Biochemist: A tyrosine sits between a glutamine and a nearby lysine on one helix of our target, an alkanesulfonate monooxygenase from Actinomycetes. A 75-residue minibinder lays two helices across that site.

The target sequence: MTHIVLPAEAAEPAPARLPAHLTDLRPPPERSALALARAADLAGLAGVLVPFDPEGPESLVTAAALLRATRYVQVVAGFHSGATTPQYAAKLSASLQRFSGGRFGWHLEAGDPDRERFVAVAREFWHSPDGLPKPLSDNPFPAVYVGGIDGRGTPGFVEVGPDPGEVFRLGEKESAHVG

The starting binder: HDDDDGKTAAEIFEEVQRAFRATRAELEDLLGRHLAADADGDADEAERLRRRAHQSIDDFVIDAFAAFDRDMRKS

Predicted complex (target, then binder):
Amino acid sequence: MTHIVLPAEAAEPAPARLPAHLTDLRPPPERSALALARAADLAGLAGVLVPFDPEGPESLVTAAALLRATRYVQVVAGFHSGATTPQYAAKLSASLQRFSGGRFGWHLEAGDPDRERFVAVAREFWHSPDGLPKPLSDNPFPAVYVGGIDGRGTPGFVEVGPDPGEVFRLGEKESAHVG
Amino acid sequence: HDDDDGKTAAEIFEEVQRAFRATRAELEDLLGRHLAADADGDADEAERLRRRAHQSIDDFVIDAFAAFDRDMRKS
């Protein structure tokens, strides 16, 4: 049930010691987020969080790229209520859910005073856009997680470095406990 | 248009990011104009602005996924 929190900055990965059947997962130097997300996918983890970074790439765009590059993991985008409108977030999310088979989620900060209103407006728009009783999508509304910056304080979210080996070790520990 | 085969993954990602920000700015403008039309009681203009907002988001998403799909097919 583990989500990994992707590192805030792209780092050139050191060569990781990978199991032989996973050596094709060595990340290109400029795509460590993709490598970590693919590792989480192969390791059977629950998902990945793209943290909100007001000075970096748009988390929703990064999440779209990761959803396209993965098959099973949930991809959760971190953002604040002020980063976009609820209608835009809902409409974009309907498309992401459609292309991903329902694997998209949101992470909002507990300290965001407008988060509950943002989610409520987005849900209303999702189910009745423009007042019409025709939802934006037959897919489920994105899973909504609430916690601290970088997923701190969100149960089951674990920060990782740029080494995919750490992600595989997390997957091994999770499988052993579940049986 | 330049040949899509010449674009790196990073270049495609930056292009999608620019389109995302442009679409978001357009939506903010359309919402402001929509509120003004509603306040004026101009239901036809308000409806037109809502349709344009929906279309702008749909076009962005379609284009973004197409760009990502072309990049993934090259990999």
């Amino acid at each position: 049930m583990t989500h990994i929190v992707l590192p805030a900055e792209a780092a050139e990965p050191a060569p990781a010691r990978l199991p032989a059947h996973l050596t094709d997962l060595r990340p290109p130097p400029e795509r460590s987020a993709l490598a970590l997300a693919r590792a989480a996918d192969l390791a059977g983890l629950a998902g990945v969080l793209v943290p909100f970074d007001p000075e970096g790439p748009e988390s929703l765009v990064t999440a779209a790229a990761l959803l396209r590059a993965t098959r099973y993991v949930q991809v959760v985008a971190g953002f604040h209520s002020g980063a976009t409108t609820p209608q835009y977030a809902a409409k974009l999310s309907a498309s992401l859910q459609r292309f991903s088979g329902g694997r998209f989620g949101w992470h909002l900060e507990a300290g965001d005073p407008d988060r509950e209103r943002f989610v409520a407006v987005a849900r209303e728009f999702w189910h009745s856009p423009d007042g019409l009783p025709k939802p934006l999508s037959d897919n489920p509304f994105p899973a909504v997680y609430v916690g601290g910056i970088d997923g701190r304080g969100t149960p089951g979210f674990v920060e990782v470095g740029p080494d995919p080996g750490e992600v595989f070790r997390l997957g091994e520990k999770e499988s052993a406990h579940v049986g | 248009h330049d040949d899509d085969d010449g674009k790196t993954a990073a270049e495609i990602f930056e292009e999608v990011q620019r389109a995302f920000r442009a679409t978001r700015a357009e939506l903010e403008d359309l919402l402001g104009r929509h509120l003004a039309a509603d306040a004026d009681g101009d239901a036809d203009e308000a409806e037109r602005l809502r349709r344009r907002a929906h279309q702008s988001i749909d076009d962005f998403v379609i284009d973004a996924f197409a760009a990502f799909d072309r990049d993934m097919r090259k990999s």

What is our evidence?

Structural biologist: Every structure and every change in binding here is computed, not measured.

Biochemist: The first trial puts phenylalanine in place of Leu27, on the binder's first helix. What happens?

Structural biologist: It is predicted to stabilize the complex greatly. Leucine rests against the target's Tyr88, whereas phenylalanine also reaches Gln87 and Lys91, probably because a broad ring covers more of that surface. Elsewhere, binder Glu28 gains contact with target Thr85, and binder His54 with target Gly131 and Leu132. This becomes the incumbent, the design that further substitutions build on.

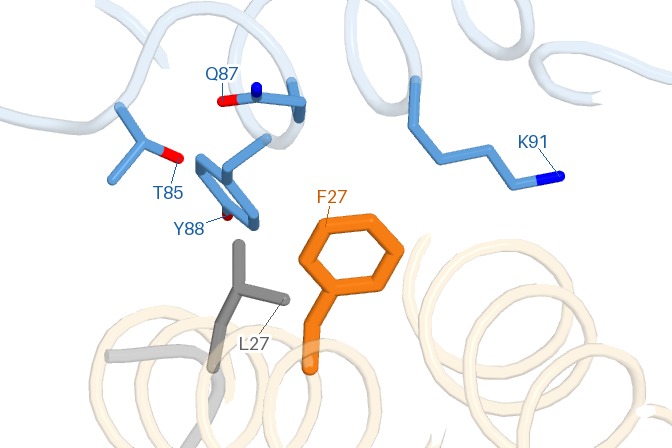
Phenylalanine (orange, new) in place of binder Leu27 (gray, old), with target Thr85, Gln87, Tyr88 and Lys91 in blue. Each close-up shows one of several predicted models, with close polar atoms joined by dashes; the text follows the consensus of the predictions, so the two can differ.

Biochemist: What about proline in place of Phe20, with asparagine in place of Asp69?

Structural biologist: The calculation strongly disfavors the pair. Phe20 normally nestles among the target's Glu58, Leu60, Val61, Tyr88 and Leu92, while Asp69 forms a salt bridge with target Arg68. The variant cannot be placed reliably, so its contacts are unknown. Losing the ring, distorting the helix with proline and removing the charge could each contribute.

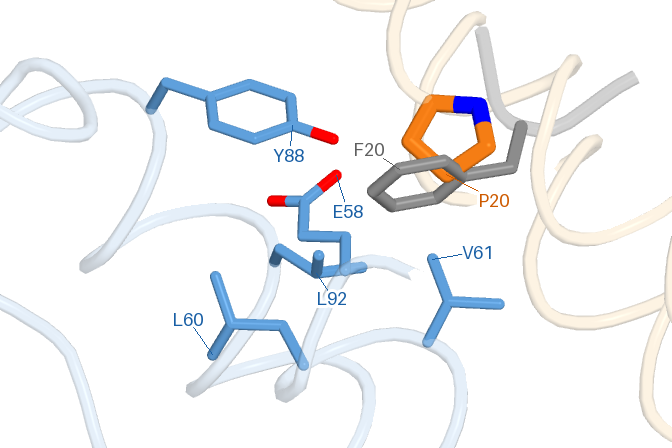
Proline in place of binder Phe20, with target Glu58, Leu60, Val61, Tyr88 and Leu92.

Biochemist: And valine in place of Ile57, on the second helix?

Structural biologist: That is predicted to be beneficial, and Val57 joins Phe27 in the incumbent. Both side chains touch the target's Tyr88, Lys91 and Leu92, but binder Phe20 now makes a backbone hydrogen bond to that tyrosine. Perhaps the smaller residue lets the helices settle more comfortably.

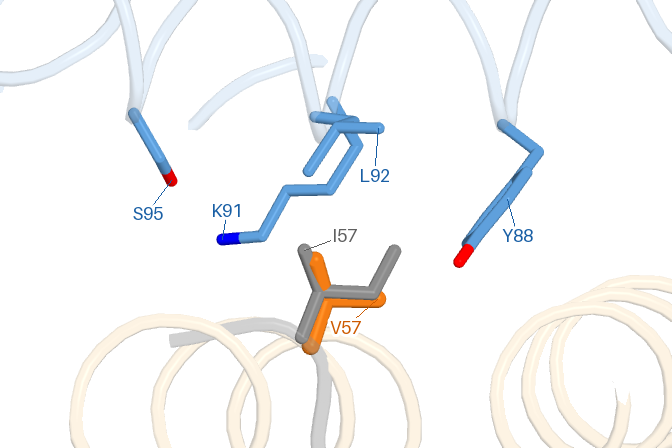
Valine in place of binder Ile57, with target Tyr88, Lys91, Leu92 and Ser95.

Biochemist: How does phenylalanine in place of Glu28 fare?

Structural biologist: It is predicted to be neutral, so the incumbent stands. Glutamate touches and hydrogen-bonds to target Thr85, and the ring keeps only the packing. Binder Ile62 gains target Phe99 while binder Leu31 loses target Gln87, so the changes may cancel.

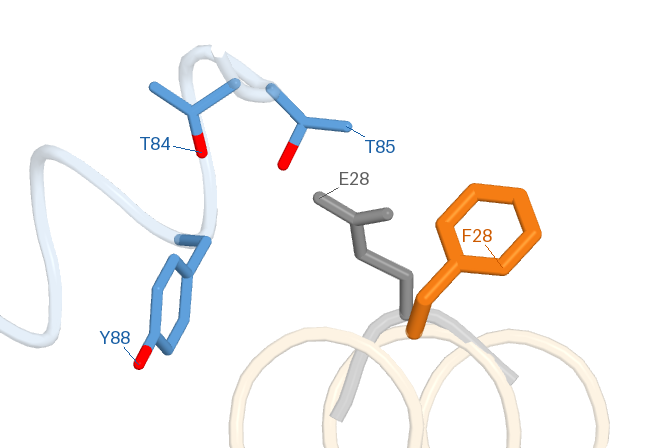
Phenylalanine in place of binder Glu28, with target Thr84, Thr85 and Tyr88.

Biochemist: Suppose we have tryptophan in place of Phe13 and asparagine in place of Phe27?

Structural biologist: Together they are predicted to diminish binding. Tryptophan keeps the target's Glu30, Val61 and Thr62, trading Pro57 for Ala65. Asparagine retains target Tyr88 but gives up Gln87 and Lys91, and hydrogen bonds from binder Phe20 and Glu28 disappear. I suspect the lost ring at position 27, though this trial cannot separate the substitutions.

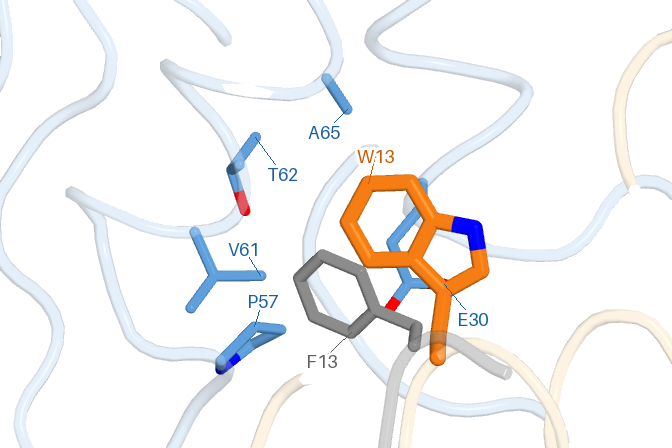
Tryptophan in place of binder Phe13, with target Glu30, Pro57, Val61, Thr62 and Ala65.

Biochemist: What does glutamate in place of Phe27 do?

Structural biologist: It is predicted to destabilize the complex, so Phe27 stays. Glutamate forms a salt bridge with target Lys91 and still touches Tyr88, but loses Gln87. Meanwhile, binder Asp58 loses its own bridge to that lysine, and binder His54 and Val57 lose some packing. The new charge seems merely to displace an existing partner while covering the surface less well.

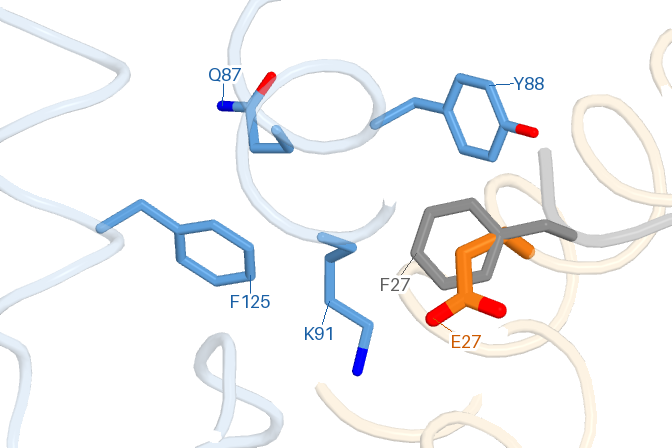
Glutamate in place of binder Phe27, with target Gln87, Tyr88, Lys91 and Phe125.

Biochemist: And histidine in place of Phe13?

Structural biologist: Predicted binding hardly changes, and the incumbent remains. Phenylalanine lies against the target's Glu30, Pro57, Val61 and Thr62, while histidine only grazes Ala65. That packing apparently contributes less than its extent suggests.

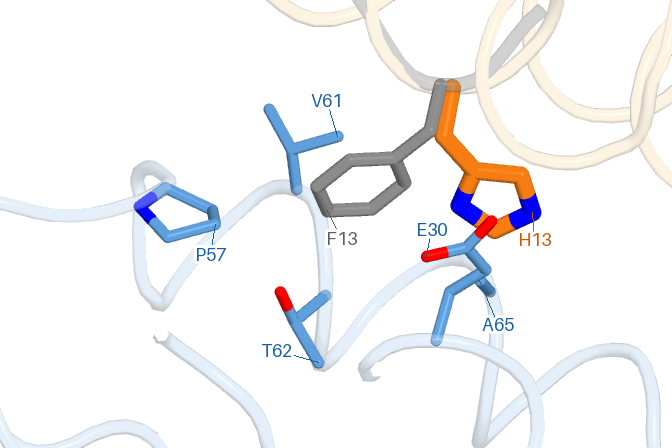
Histidine in place of binder Phe13, with target Glu30, Pro57, Val61, Thr62 and Ala65.

Biochemist: What about serine in place of Phe13?

Structural biologist: This too is predicted to be neutral and is not carried forward. Serine makes no lasting contact with the target, which strengthens the inference that the ring here is dispensable.

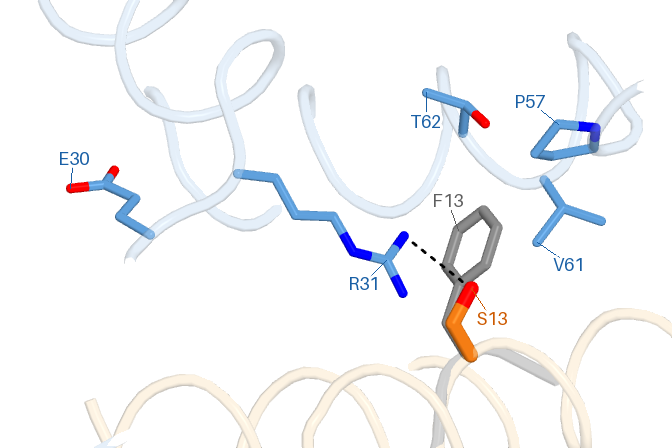
Serine in place of binder Phe13, with target Glu30, Arg31, Pro57, Val61 and Thr62.

Biochemist: The next trial has glutamine in place of Arg50 and methionine in place of Phe68, both on the second helix. The result?

Structural biologist: The combination is predicted to be highly deleterious. Arginine's hydrogen bond to the backbone of target Gly131 gives way to glutamine packing against Asp130 and Leu132. Phenylalanine covers target Ala64 and Ala65, but methionine reaches only Ala65. Binder Phe65 also loses target Ala64, and binder Phe20 loses its backbone hydrogen bond. Uncovering those small alanines may be costly, but neither substitution is tested alone.

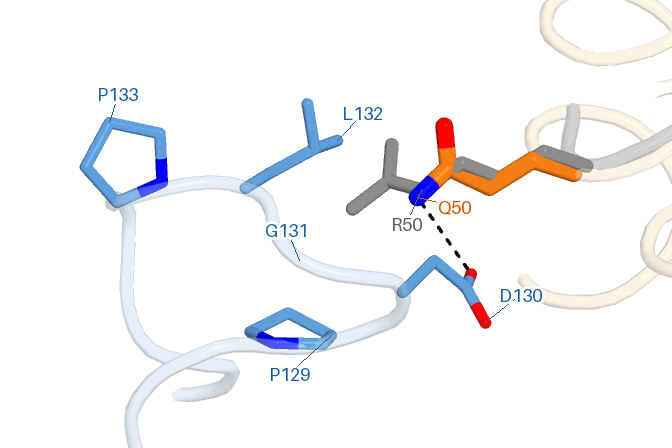
Glutamine in place of binder Arg50, with target Pro129, Asp130, Gly131, Leu132 and Pro133.

Biochemist: And methionine in place of Arg50, by itself?

Structural biologist: The calculation has no real preference, so Arg50 stays. The bond to target Gly131 goes, and methionine merely brushes Phe125 and Asp130. Arginine thus looks replaceable, which points toward position 68 in the previous trial, although glutamine could carry its own penalty.

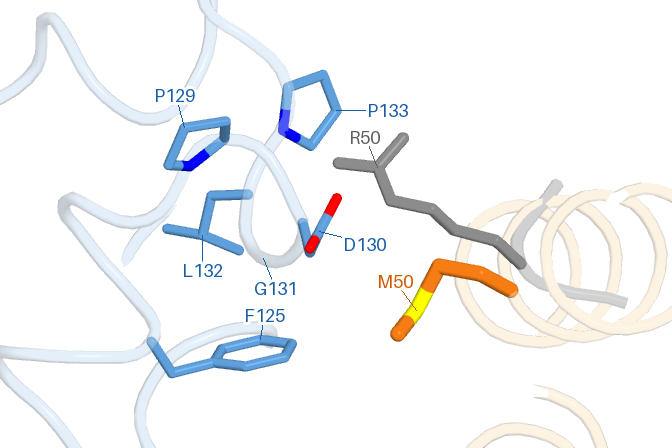
Methionine in place of binder Arg50, with target Phe125, Asp130, Gly131 and Leu132.

Biochemist: How about leucine in place of Phe68, with glutamate in place of Asp69?

Structural biologist: That pair is disfavored by the calculation. Leucine still meets the target's Ala64 and Ala65. Glutamate keeps the salt bridge to target Arg68 but lacks aspartate's packing against it, and binder Phe60 loses target Leu92. Shape may matter here as well as chemical class, though either substitution could be responsible.

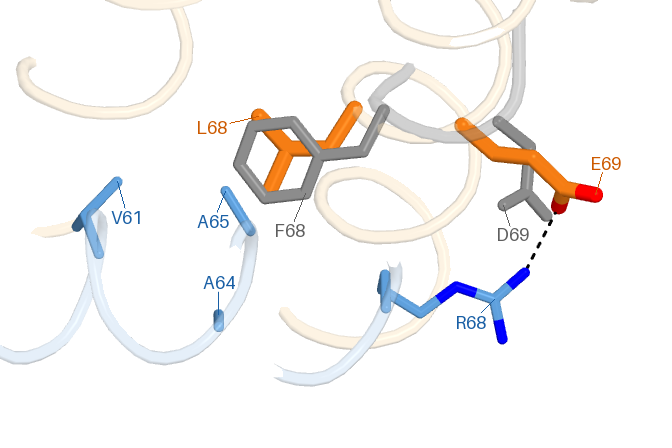
Leucine and glutamate in place of binder Phe68 and Asp69, with target Val61, Ala64, Ala65 and Arg68.

Biochemist: What follows from leucine in place of Phe13 and asparagine in place of His54?

Structural biologist: They are predicted to diminish binding. Leucine retains only target Pro57. Asparagine still touches target Lys91 and bonds to the Gly131 backbone, but lacks histidine's hydrogen bond to Lys91 and its packing against Leu132 and Pro133. Binder Arg21 also loses its salt bridge to target Glu58. Since position 13 tolerates even serine, losing His54 is the likelier cause.

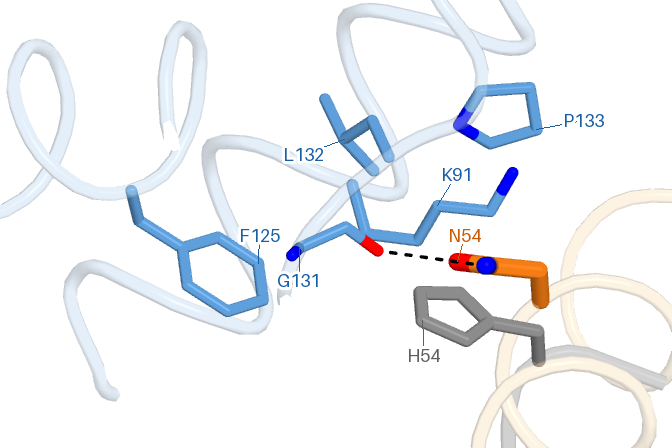
Asparagine in place of binder His54, with target Lys91, Phe125, Gly131, Leu132 and Pro133.

Biochemist: And tyrosine in place of Phe20, with aspartate in place of Met72?

Structural biologist: The predicted effect is neutral, leaving the incumbent unchanged. Tyrosine has the same neighbors as phenylalanine, without the backbone bond to target Tyr88. Aspartate exchanges methionine's packing against target Arg68 and Ala69 for a salt bridge with Arg38, possibly an even trade.

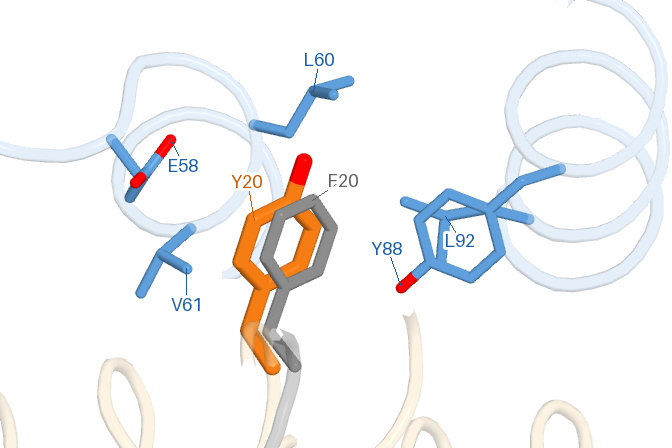
Tyrosine in place of binder Phe20, with target Glu58, Leu60, Val61, Tyr88 and Leu92.

Biochemist: What about asparagine in place of Thr23, with methionine in place of Asp71?

Structural biologist: They are predicted to boost binding, and both enter the incumbent. On the first helix, threonine scarcely reaches target Tyr88, whereas asparagine lies against it and forms a hydrogen bond. On the second, methionine gives up aspartate's salt bridge to target Arg31 and only skims Ala65. Binder Phe68 gains target Val61 and Arg68, and binder Met72 gains target Leu34, though binder Phe20 loses its backbone bond. The benefit could come from the amide, the neighboring packing or both.

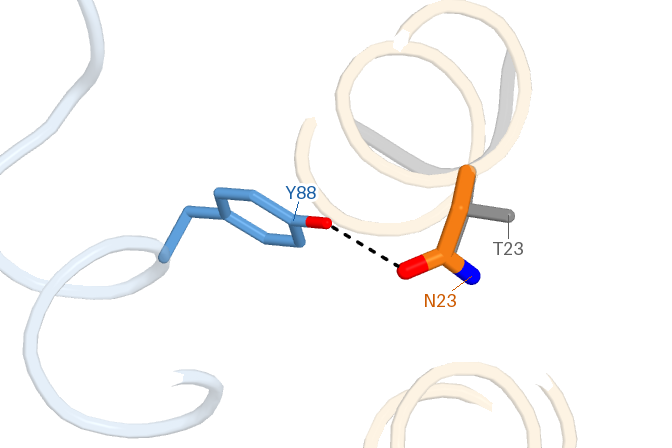
Asparagine in place of binder Thr23, with target Tyr88.

Biochemist: On that background, what does tyrosine in place of Phe20 do alone?

Structural biologist: It is predicted to be neutral, so Phe20 is kept. Either ring contacts the target's Glu58, Leu60, Val61, Tyr88 and Leu92, suggesting that the hydroxyl fits but adds little. Binder Arg50 loses a hydrogen bond to the backbone of target Asp130 without evident cost.

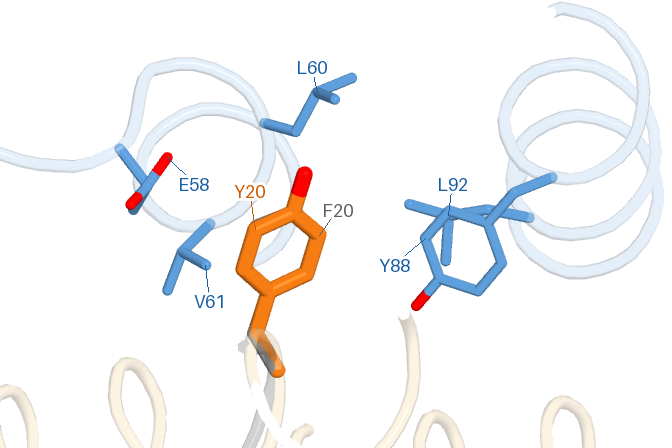
Tyrosine in place of binder Phe20, with target Glu58, Leu60, Val61, Tyr88 and Leu92.

Biochemist: Which design ranks highest overall?

Structural biologist: The one carrying Asn23, Phe27, Val57 and Met71. The calculation strongly favors it over the start, and its interface is predicted with confidence.

Its sequence: HDDDDGKTAAEIFEEVQRAFRANRAEFEDLLGRHLAADADGDADEAERLRRRAHQSVDDFVIDAFAAFDRMMRKS

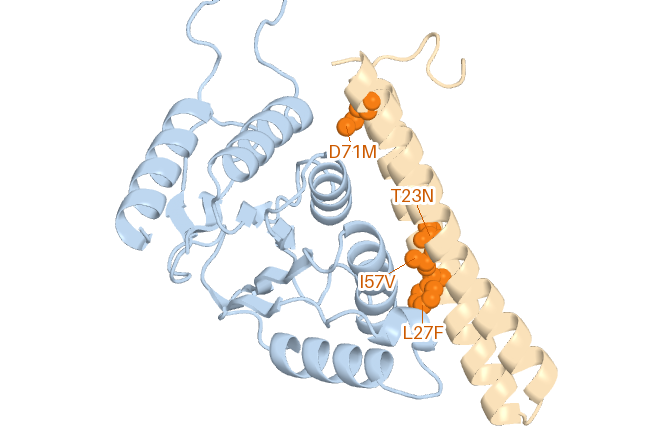
The whole final complex, with the target pale blue, the binder pale orange and side chains that differ from the start as orange spheres.

Biochemist: So what does this target want from a binder?

Structural biologist: The predictions favor close coverage of the target's Tyr88 and Lys91. On the binder, that means phenylalanine at 27 and valine over isoleucine at 57, each supported by a single substitution. Histidine at 54 probably helps by linking that lysine to the neighboring target loop, with binder Asp58 supplying the salt bridge. Asparagine at 23 and methionine at 71 are favored as a pair.

Along the rest of the binder, the predictions favor an aromatic ring at 20, either phenylalanine or tyrosine, along with Phe68 over the target's alanines and Asp69 beside target Arg68, although the penalties for losing these come from paired substitutions. Positions 13, 28 and 50 look more forgiving.

They argue against glutamate, and probably asparagine, at 27, and suggest caution with proline at 20, a smaller side chain at 54 or a nonaromatic one at 68.